Mutating a minibinder against a phage head-tail adapter protein

The target was a phage head-tail adapter protein from Ligilactobacillus.

Target sequence: MEKRYSFGDFRIPVTFYGASEIDSPEPNATGQTELFSGLCFPYAPSSKDYTALSSAGIKRGVTIVIPDTRGEFVPDNSMTAVVDDYRYRGVEWNVIEVRPDFDNDRYITVVMGVVQ

Starting binder sequence: GRTLYPVIEAEKEEPPEYYRDADGRYYRLKSSFRMYDPDDDKDYYVLKLIEVDEVPAGAEILDLAENAKQIVVVNQ

In silico complex, binder last:
């Protein structure tokens, strides 16, 4: 891990949505279930992140970091997310790549994009 | 109303249902997740709270000023 985030760096609300069975308390407008609602650190995709986005044919992306949840929430590429930051809001971002921090189990990096 | 994302220590198996801020506004728990901070070896709840006009009589209410490590406020 090249950079260590402090707990206070995670200040931007993010909500993940996905398919859920019976125990969904409240689906979103598309019928998907809110799976996670918390705080993230968003940034413009790195060159490595853009390689992943480009391989999926995606030009517009955002990368976010969330704290490790001890497995309570594990993002995957079947999910979408909404990021409540003026640069990124109003878009339902598709999860493209997930990179957990295997060395420290501290953070999860999530590369997301808009499917054209 | 207001939506808050407070962080509180996970002292119980489940977070409280109702909260009050320093201005006397009341909030109800909409969702939560637990996370672990290895820097202090503690579990936290990151909560999503929505503002409500009132709280049921006799309900336990957690004071955010005394209990939240941080709060993100969304005015929408």

All structures and binding changes described here were predicted by a model rather than measured.

Step 1. Carrying Ser31→Lys and Val72→Gln, the binder was predicted to bind less well than the starting design, which remained the current lead. Val72, on strand 5, had rested against target Arg11, Pro13 and Leu39, while Ser31, on strand 3, only grazed target Glu34 and Ser37. A polar amide may suit the largely nonpolar valine site poorly, but the variant could not be placed reliably, and neither mutation was tested alone.

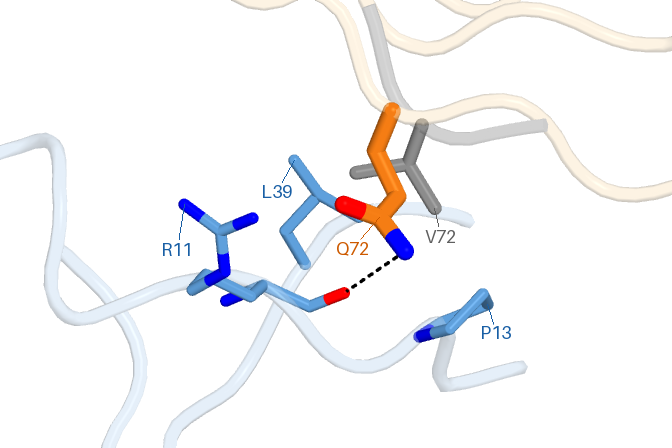
Binder Val72→Gln, with the old side chain in gray, the new one in orange, and target Arg11, Pro13 and Leu39 in blue. Dashes in these pictures mark polar contacts in a single prediction; the discussion ignores those that don't recur across predictions.

Step 2. Per the model, binding after Asp43→Tyr and Val72→Tyr moved downward from the current lead. Asp43, on strand 4, had formed a salt bridge with target Arg70, which a neutral tyrosine cannot do. A ring at binder position 72 may also have crowded target Pro13 and Leu39, although no dependable structure emerged to show it.

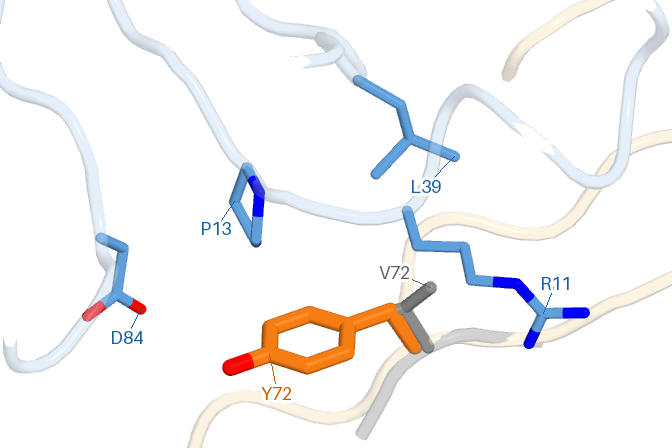
Binder Val72→Tyr beside target Arg11, Pro13, Leu39 and Asp84.

Step 3. The computed verdict on Tyr5→Phe was steady binding, and the mutation was not kept. This strand 1 ring still lay against target Pro13 and Leu39 and added Ser37 and Gly38, while binder Phe33 lost touch with target Ser37. The hydroxyl apparently contributed little.

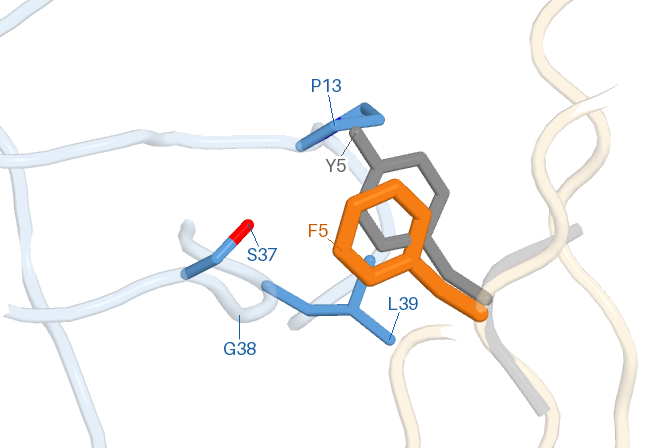
Binder Tyr5→Phe with target Pro13, Ser37, Gly38 and Leu39.

Step 4. Predicted affinity following Val7→Ile and Lys48→Tyr turned out lower. Val7, on strand 1, had touched target Phe7, and Lys48, on strand 4, had skirted target Glu34 and Ser37. Extra bulk beside the phenyl ring or the loss of a positive charge near the glutamate could have been responsible, but the modelled complex was too uncertain to tell.

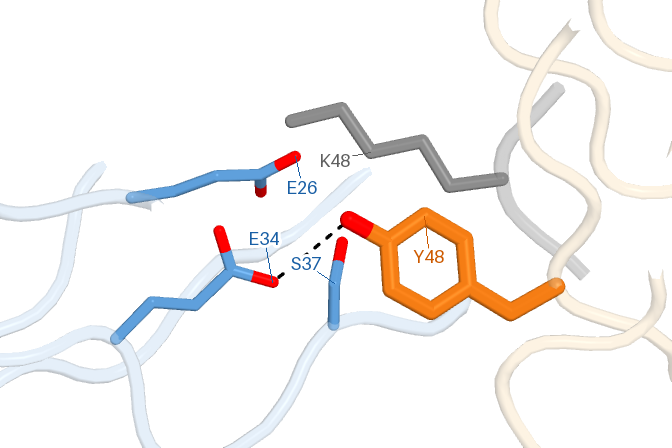
Binder Lys48→Tyr near target Glu26, Glu34 and Ser37.

Step 5. With Val7→Leu, Tyr36→Asp and Lys48→Arg, the binder was impaired in predicted binding relative to the current lead. Tyr36, on strand 3, had leaned on target Arg70. Aspartate offered a complementary charge but gave up the broad ring against which an arginine can lie. With no trustworthy placement and two accompanying mutations, that explanation remained tentative.

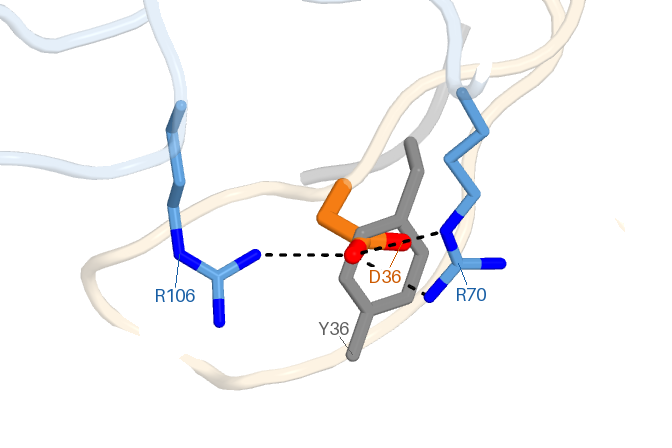
Binder Tyr36→Asp with target Arg70 and Arg106.

Step 6. Modelled binding after Phe33→Val moved neither up nor down, and the current lead stood. On strand 3, phenylalanine had covered target Phe36, Ser37 and Glu72, whereas valine met target Phe36 and Thr69. A smaller hydrophobic side chain that still reached Phe36 seemed sufficient.

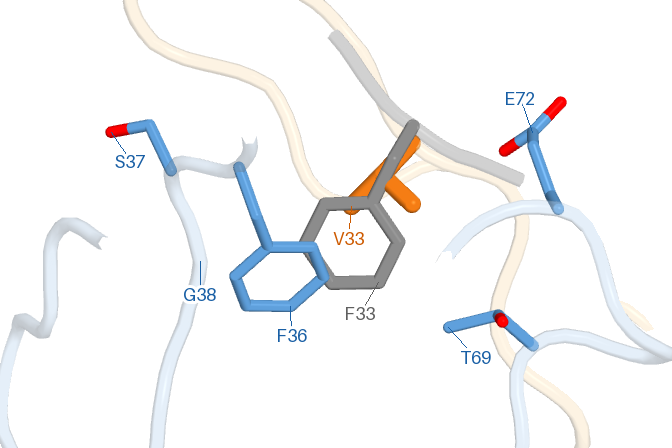
Binder Phe33→Val among target Phe36, Ser37, Thr69 and Glu72.

Step 7. For Gln70→Met, the computed verdict was improved binding, and this variant became the current lead. The strand 5 glutamine had hydrogen-bonded to the backbone of target Phe10; methionine instead settled against target Phe7 and Arg11. Its flexible, nonpolar chain plausibly suited the aromatic ring and the arginine's hydrocarbon stem. Shifts elsewhere may have helped too, as binder Arg34 gained contact with target Arg70 and a salt bridge to target Glu72.

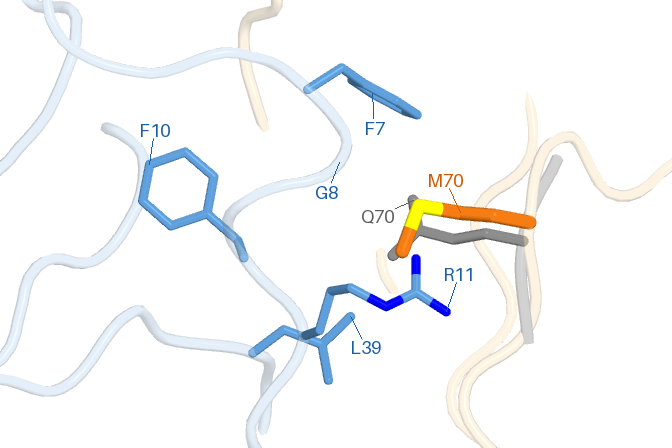
Binder Gln70→Met beside target Phe7, Phe10 and Arg11.

Step 8. Expected affinity following Ser32→Ala and Phe33→Ile was essentially unchanged, and neither strand 3 mutation was carried forward. Ser32 had only brushed target Glu72, and alanine found no lasting partner. Isoleucine retained target Phe36 while exchanging Phe73 for Thr69 and Glu72, again suggesting that binder position 33 accepted several hydrophobic shapes.

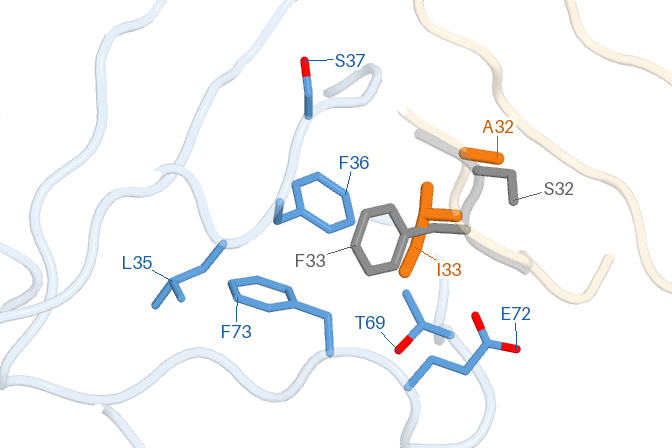
Binder Phe33→Ile and Ser32→Ala with target Phe36, Thr69, Glu72 and Phe73.

Step 9. Bearing Asp37→Val, Asp43→Trp and Val74→Tyr, the binder was predicted to be severely impaired in binding. Asp37, on strand 3, had adjoined target Phe7, and Val74, on strand 5, had lain at the fringe of target Pro13 and Asp84. Tryptophan removed the charge that paired with target Arg70, and the large new rings may have been hard to accommodate. The model offered no credible arrangement against which to check these ideas.

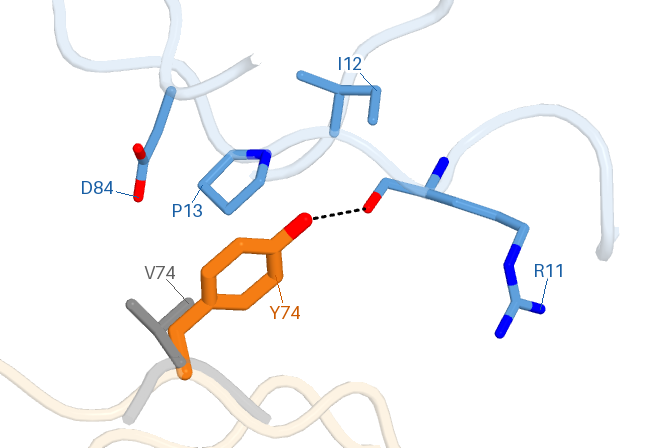
Binder Val74→Tyr near target Arg11, Ile12, Pro13 and Asp84.

Step 10. According to the model, binding after Asp43→Asn fell below that of the current lead. The salt bridge to target Arg70 dwindled to a glancing contact, and binder Arg34 lost both its packing against that arginine and its salt bridge to target Glu72. Because asparagine is nearly the size of aspartate, this lone mutation pointed to the value of the negative charge.

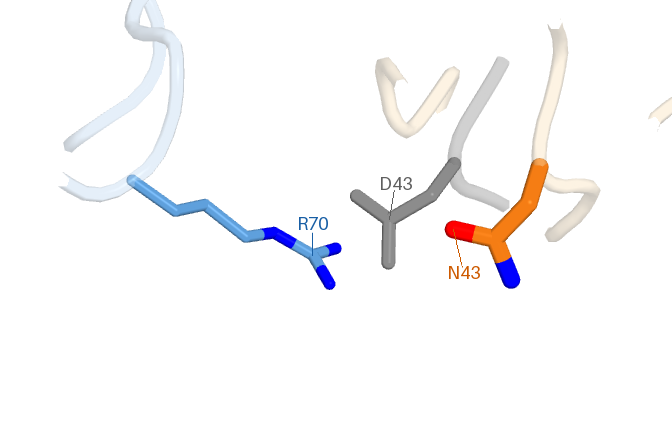
Binder Asp43→Asn beside target Arg70.

Step 11. The predicted verdict on Ser31→Thr, Ser32→Asp and Asp39→Glu was worsened binding. Both serines had been marginal to the interface, while Asp39, in a loop, had paired with target Lys3. An acid at binder position 32 might have repelled target Glu72, or the longer glutamate might have fitted poorly, but the variant's position on the target was unresolved.

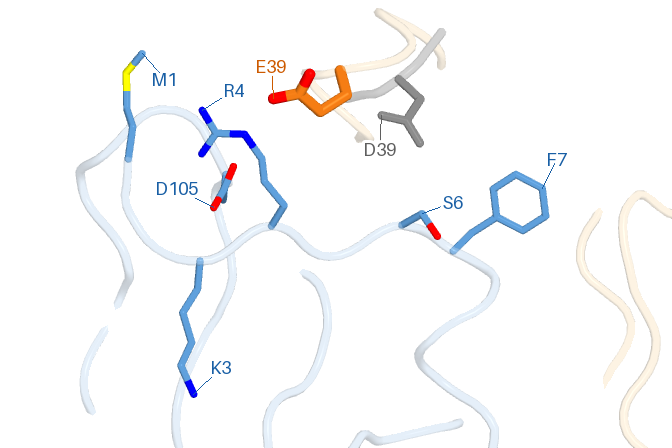
Binder Asp39→Glu with target Lys3, Arg4, Ser6 and Phe7.

Step 12. Computed affinity following Gly1→Ser and Asp37→Asn turned out far higher, and both mutations passed into the current lead. Binder residue 1 made no persistent contact before or after, and residue 37 stayed against target Phe7. Nearby, binder Asp39 gained a hydrogen bond to the backbone of target Phe7 and binder Tyr36 reached target Asp68, although binder Met70 left target Arg11. A neutral amide may sit more comfortably than a carboxylate beside an aromatic ring, but its effect was not separated from that of the terminal serine.

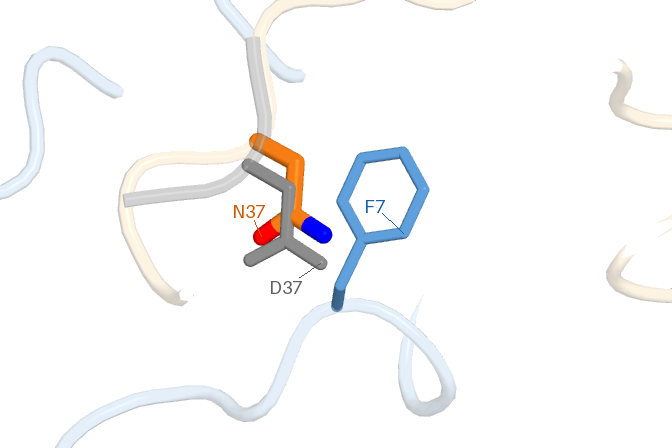
Binder Asp37→Asn beside target Phe7.

Step 13. Carrying Met35→Tyr, Asp43→Glu and Val46→Phe, the binder was greatly impaired in modelled binding. Met35, on strand 3, had nestled among target Phe7, Phe10 and Pro67; tyrosine lost Phe10 but hydrogen-bonded to target Tyr107. On strand 4, Phe46 kept target Leu39 and traded Gly38 for Phe7 and Pro67. Binder Glu43 preserved the salt bridge to target Arg70 without the accompanying packing. The new rings converged on the same patch and perhaps overfilled it, a reminder that added contacts need not mean a better fit.

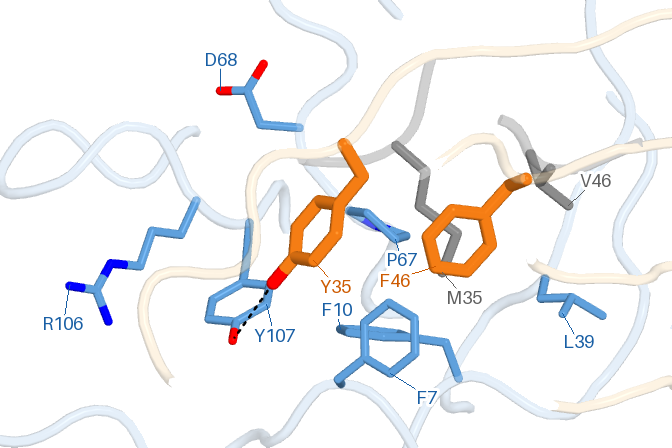
Binder Met35→Tyr and Val46→Phe among target Phe7, Phe10, Leu39, Pro67 and Tyr107.

Step 14. Per the model, binding after Glu11→Gly, Met35→Ile and Lys69→Leu moved upward, and the triple variant became the current lead. Binder loop residue 11 had no stable target contact in either form. Ile35 held target Phe7 and Pro67 but released Phe10, and Leu69, on strand 5, touched target Phe7 as lysine had. More hydrophobic surroundings for that ring may have helped. The contacts alone did not explain the gain, particularly as binder Arg34 lost its salt bridge to target Glu72.

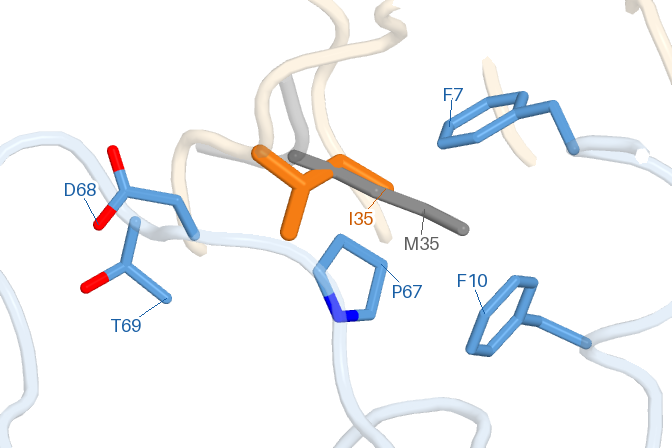
Binder Met35→Ile with target Phe7, Phe10 and Pro67.

Step 15. For Pro38→Tyr, Asp39→Ile and Lys48→Glu, the computed verdict was much worse binding. The loop proline had rested on target Asp105 and Tyr107; tyrosine instead met target Arg106 and hydrogen-bonded to the backbone of target Tyr5. Binder Ile39 touched target Ser6 but forfeited the hydrogen bond to the Phe7 backbone. Binder Lys48, by now salt-bridged to target Glu34, gave way to a like charge beside that acid. Both repulsion and an altered loop were plausible costs.

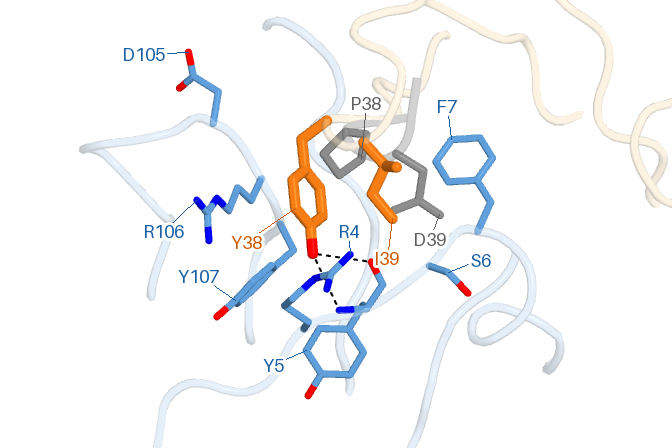
Binder Pro38→Tyr and Asp39→Ile near target Tyr5, Ser6, Phe7, Asp105, Arg106 and Tyr107.

Step 16. Predicted affinity following Ser31→Leu, Asp43→Asn and Tyr44→Arg came out far lower. Leucine gained contact with target Glu34, but asparagine again gave up the salt bridge to target Arg70. Tyr44, on strand 4, had bordered target Phe7, whereas arginine found no steady partner, and binder Ile35 also slipped off that ring. Uncovering Phe7 may have compounded the penalty seen in step 10.

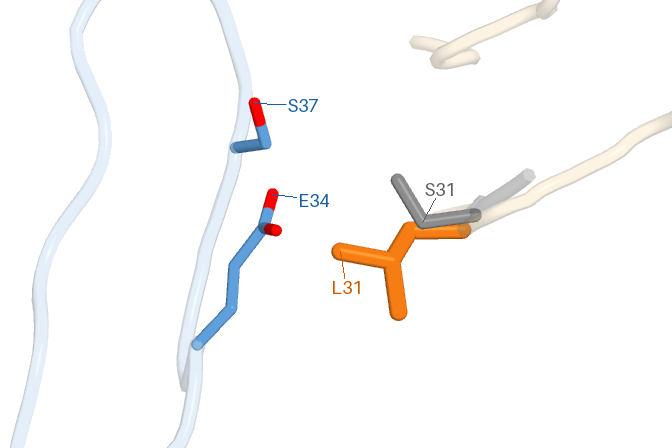
Binder Ser31→Leu beside target Glu34 and Ser37.

Step 17. With Ser31→Asn, Tyr36→Arg and Asp43→Leu, the binder was expected to bind far less well than the current lead. Asn31 added hydrogen bonds to target Glu34 and Ser37. Arg36 kept the tyrosine's main-chain hydrogen bond with target Asp68 but brought positive charge close to target Arg70 and Arg106, while Leu43 touched Arg70 without balancing its charge. The electrostatic mismatch probably outweighed the new hydrogen bonds.

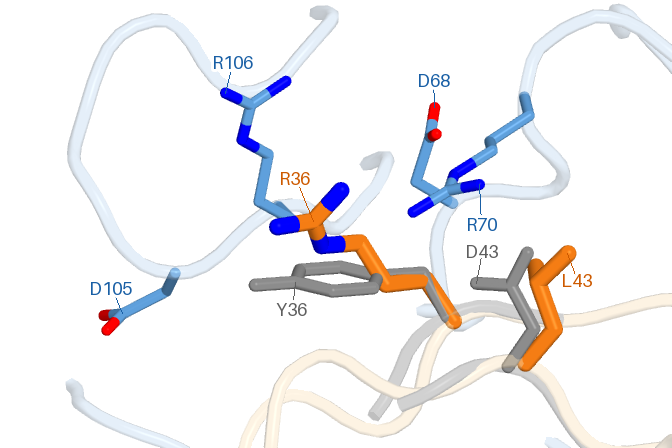
Binder Tyr36→Arg and Asp43→Leu with target Asp68, Arg70 and Arg106.

Step 18. Modelled binding after Asp39→Val and Asp43→Glu moved downward, leaving the current lead in place. Valine lost the hydrogen bond to the backbone of target Phe7 and made no lasting contact in return. As in step 13, glutamate retained the salt bridge to target Arg70 but not the packing, hinting that length mattered alongside charge, though either mutation could have caused the decline.

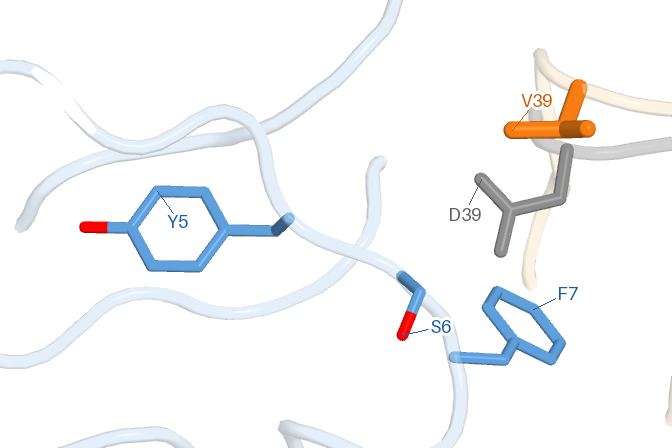
Binder Asp39→Val near target Tyr5, Ser6 and Phe7.

The best design overall came from step 14 and was predicted to bind far better than the start. It carried Gly1→Ser, Glu11→Gly, Met35→Ile, Asp37→Asn, Lys69→Leu and Gln70→Met.

Final binder sequence: SRTLYPVIEAGKEEPPEYYRDADGRYYRLKSSFRIYNPDDDKDYYVLKLIEVDEVPAGAEILDLAENALMIVVVNQ

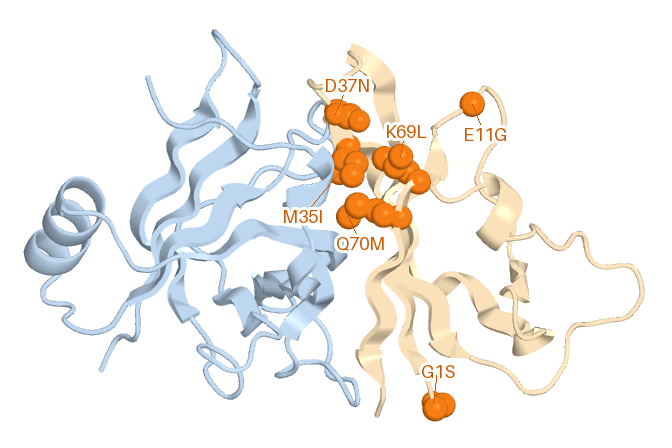
The final complex, with the target in pale blue, the binder in pale orange, and side chains that differ from the start as orange spheres.

The predictions favored uncharged, mostly hydrophobic surroundings for target Phe7, supplied by binder Val7, Ile35, Asn37, Tyr44 and Leu69. Binder Tyr5, Val46 and Val72 covered the neighboring surface around target Pro13 and Leu39. Phenylalanine served about as well at binder position 5, as did valine or isoleucine at position 33 against target Phe36. Binder Met70 was the only gain isolated by a single mutation, although it was not among the final design's main contacts.

On the polar side, the predictions favored binder Asp43 against target Arg70, binder Tyr36 alongside target Asp68, Arg70 and Arg106, and binder Lys48 opposite target Glu34. Binder Arg34 added a backbone hydrogen bond with target Glu72, while the Pro38–Asp39 loop reached target Asp105, Tyr107 and the Phe7 backbone. Every variant that replaced Asp43 fared worse. On the weaker evidence of combined mutations, the predictions also disfavored like charges facing target Arg70 or Glu34, nonpolar residues at binder position 39, large rings at 35 and 46 together, and a polar or bulky replacement for Val72.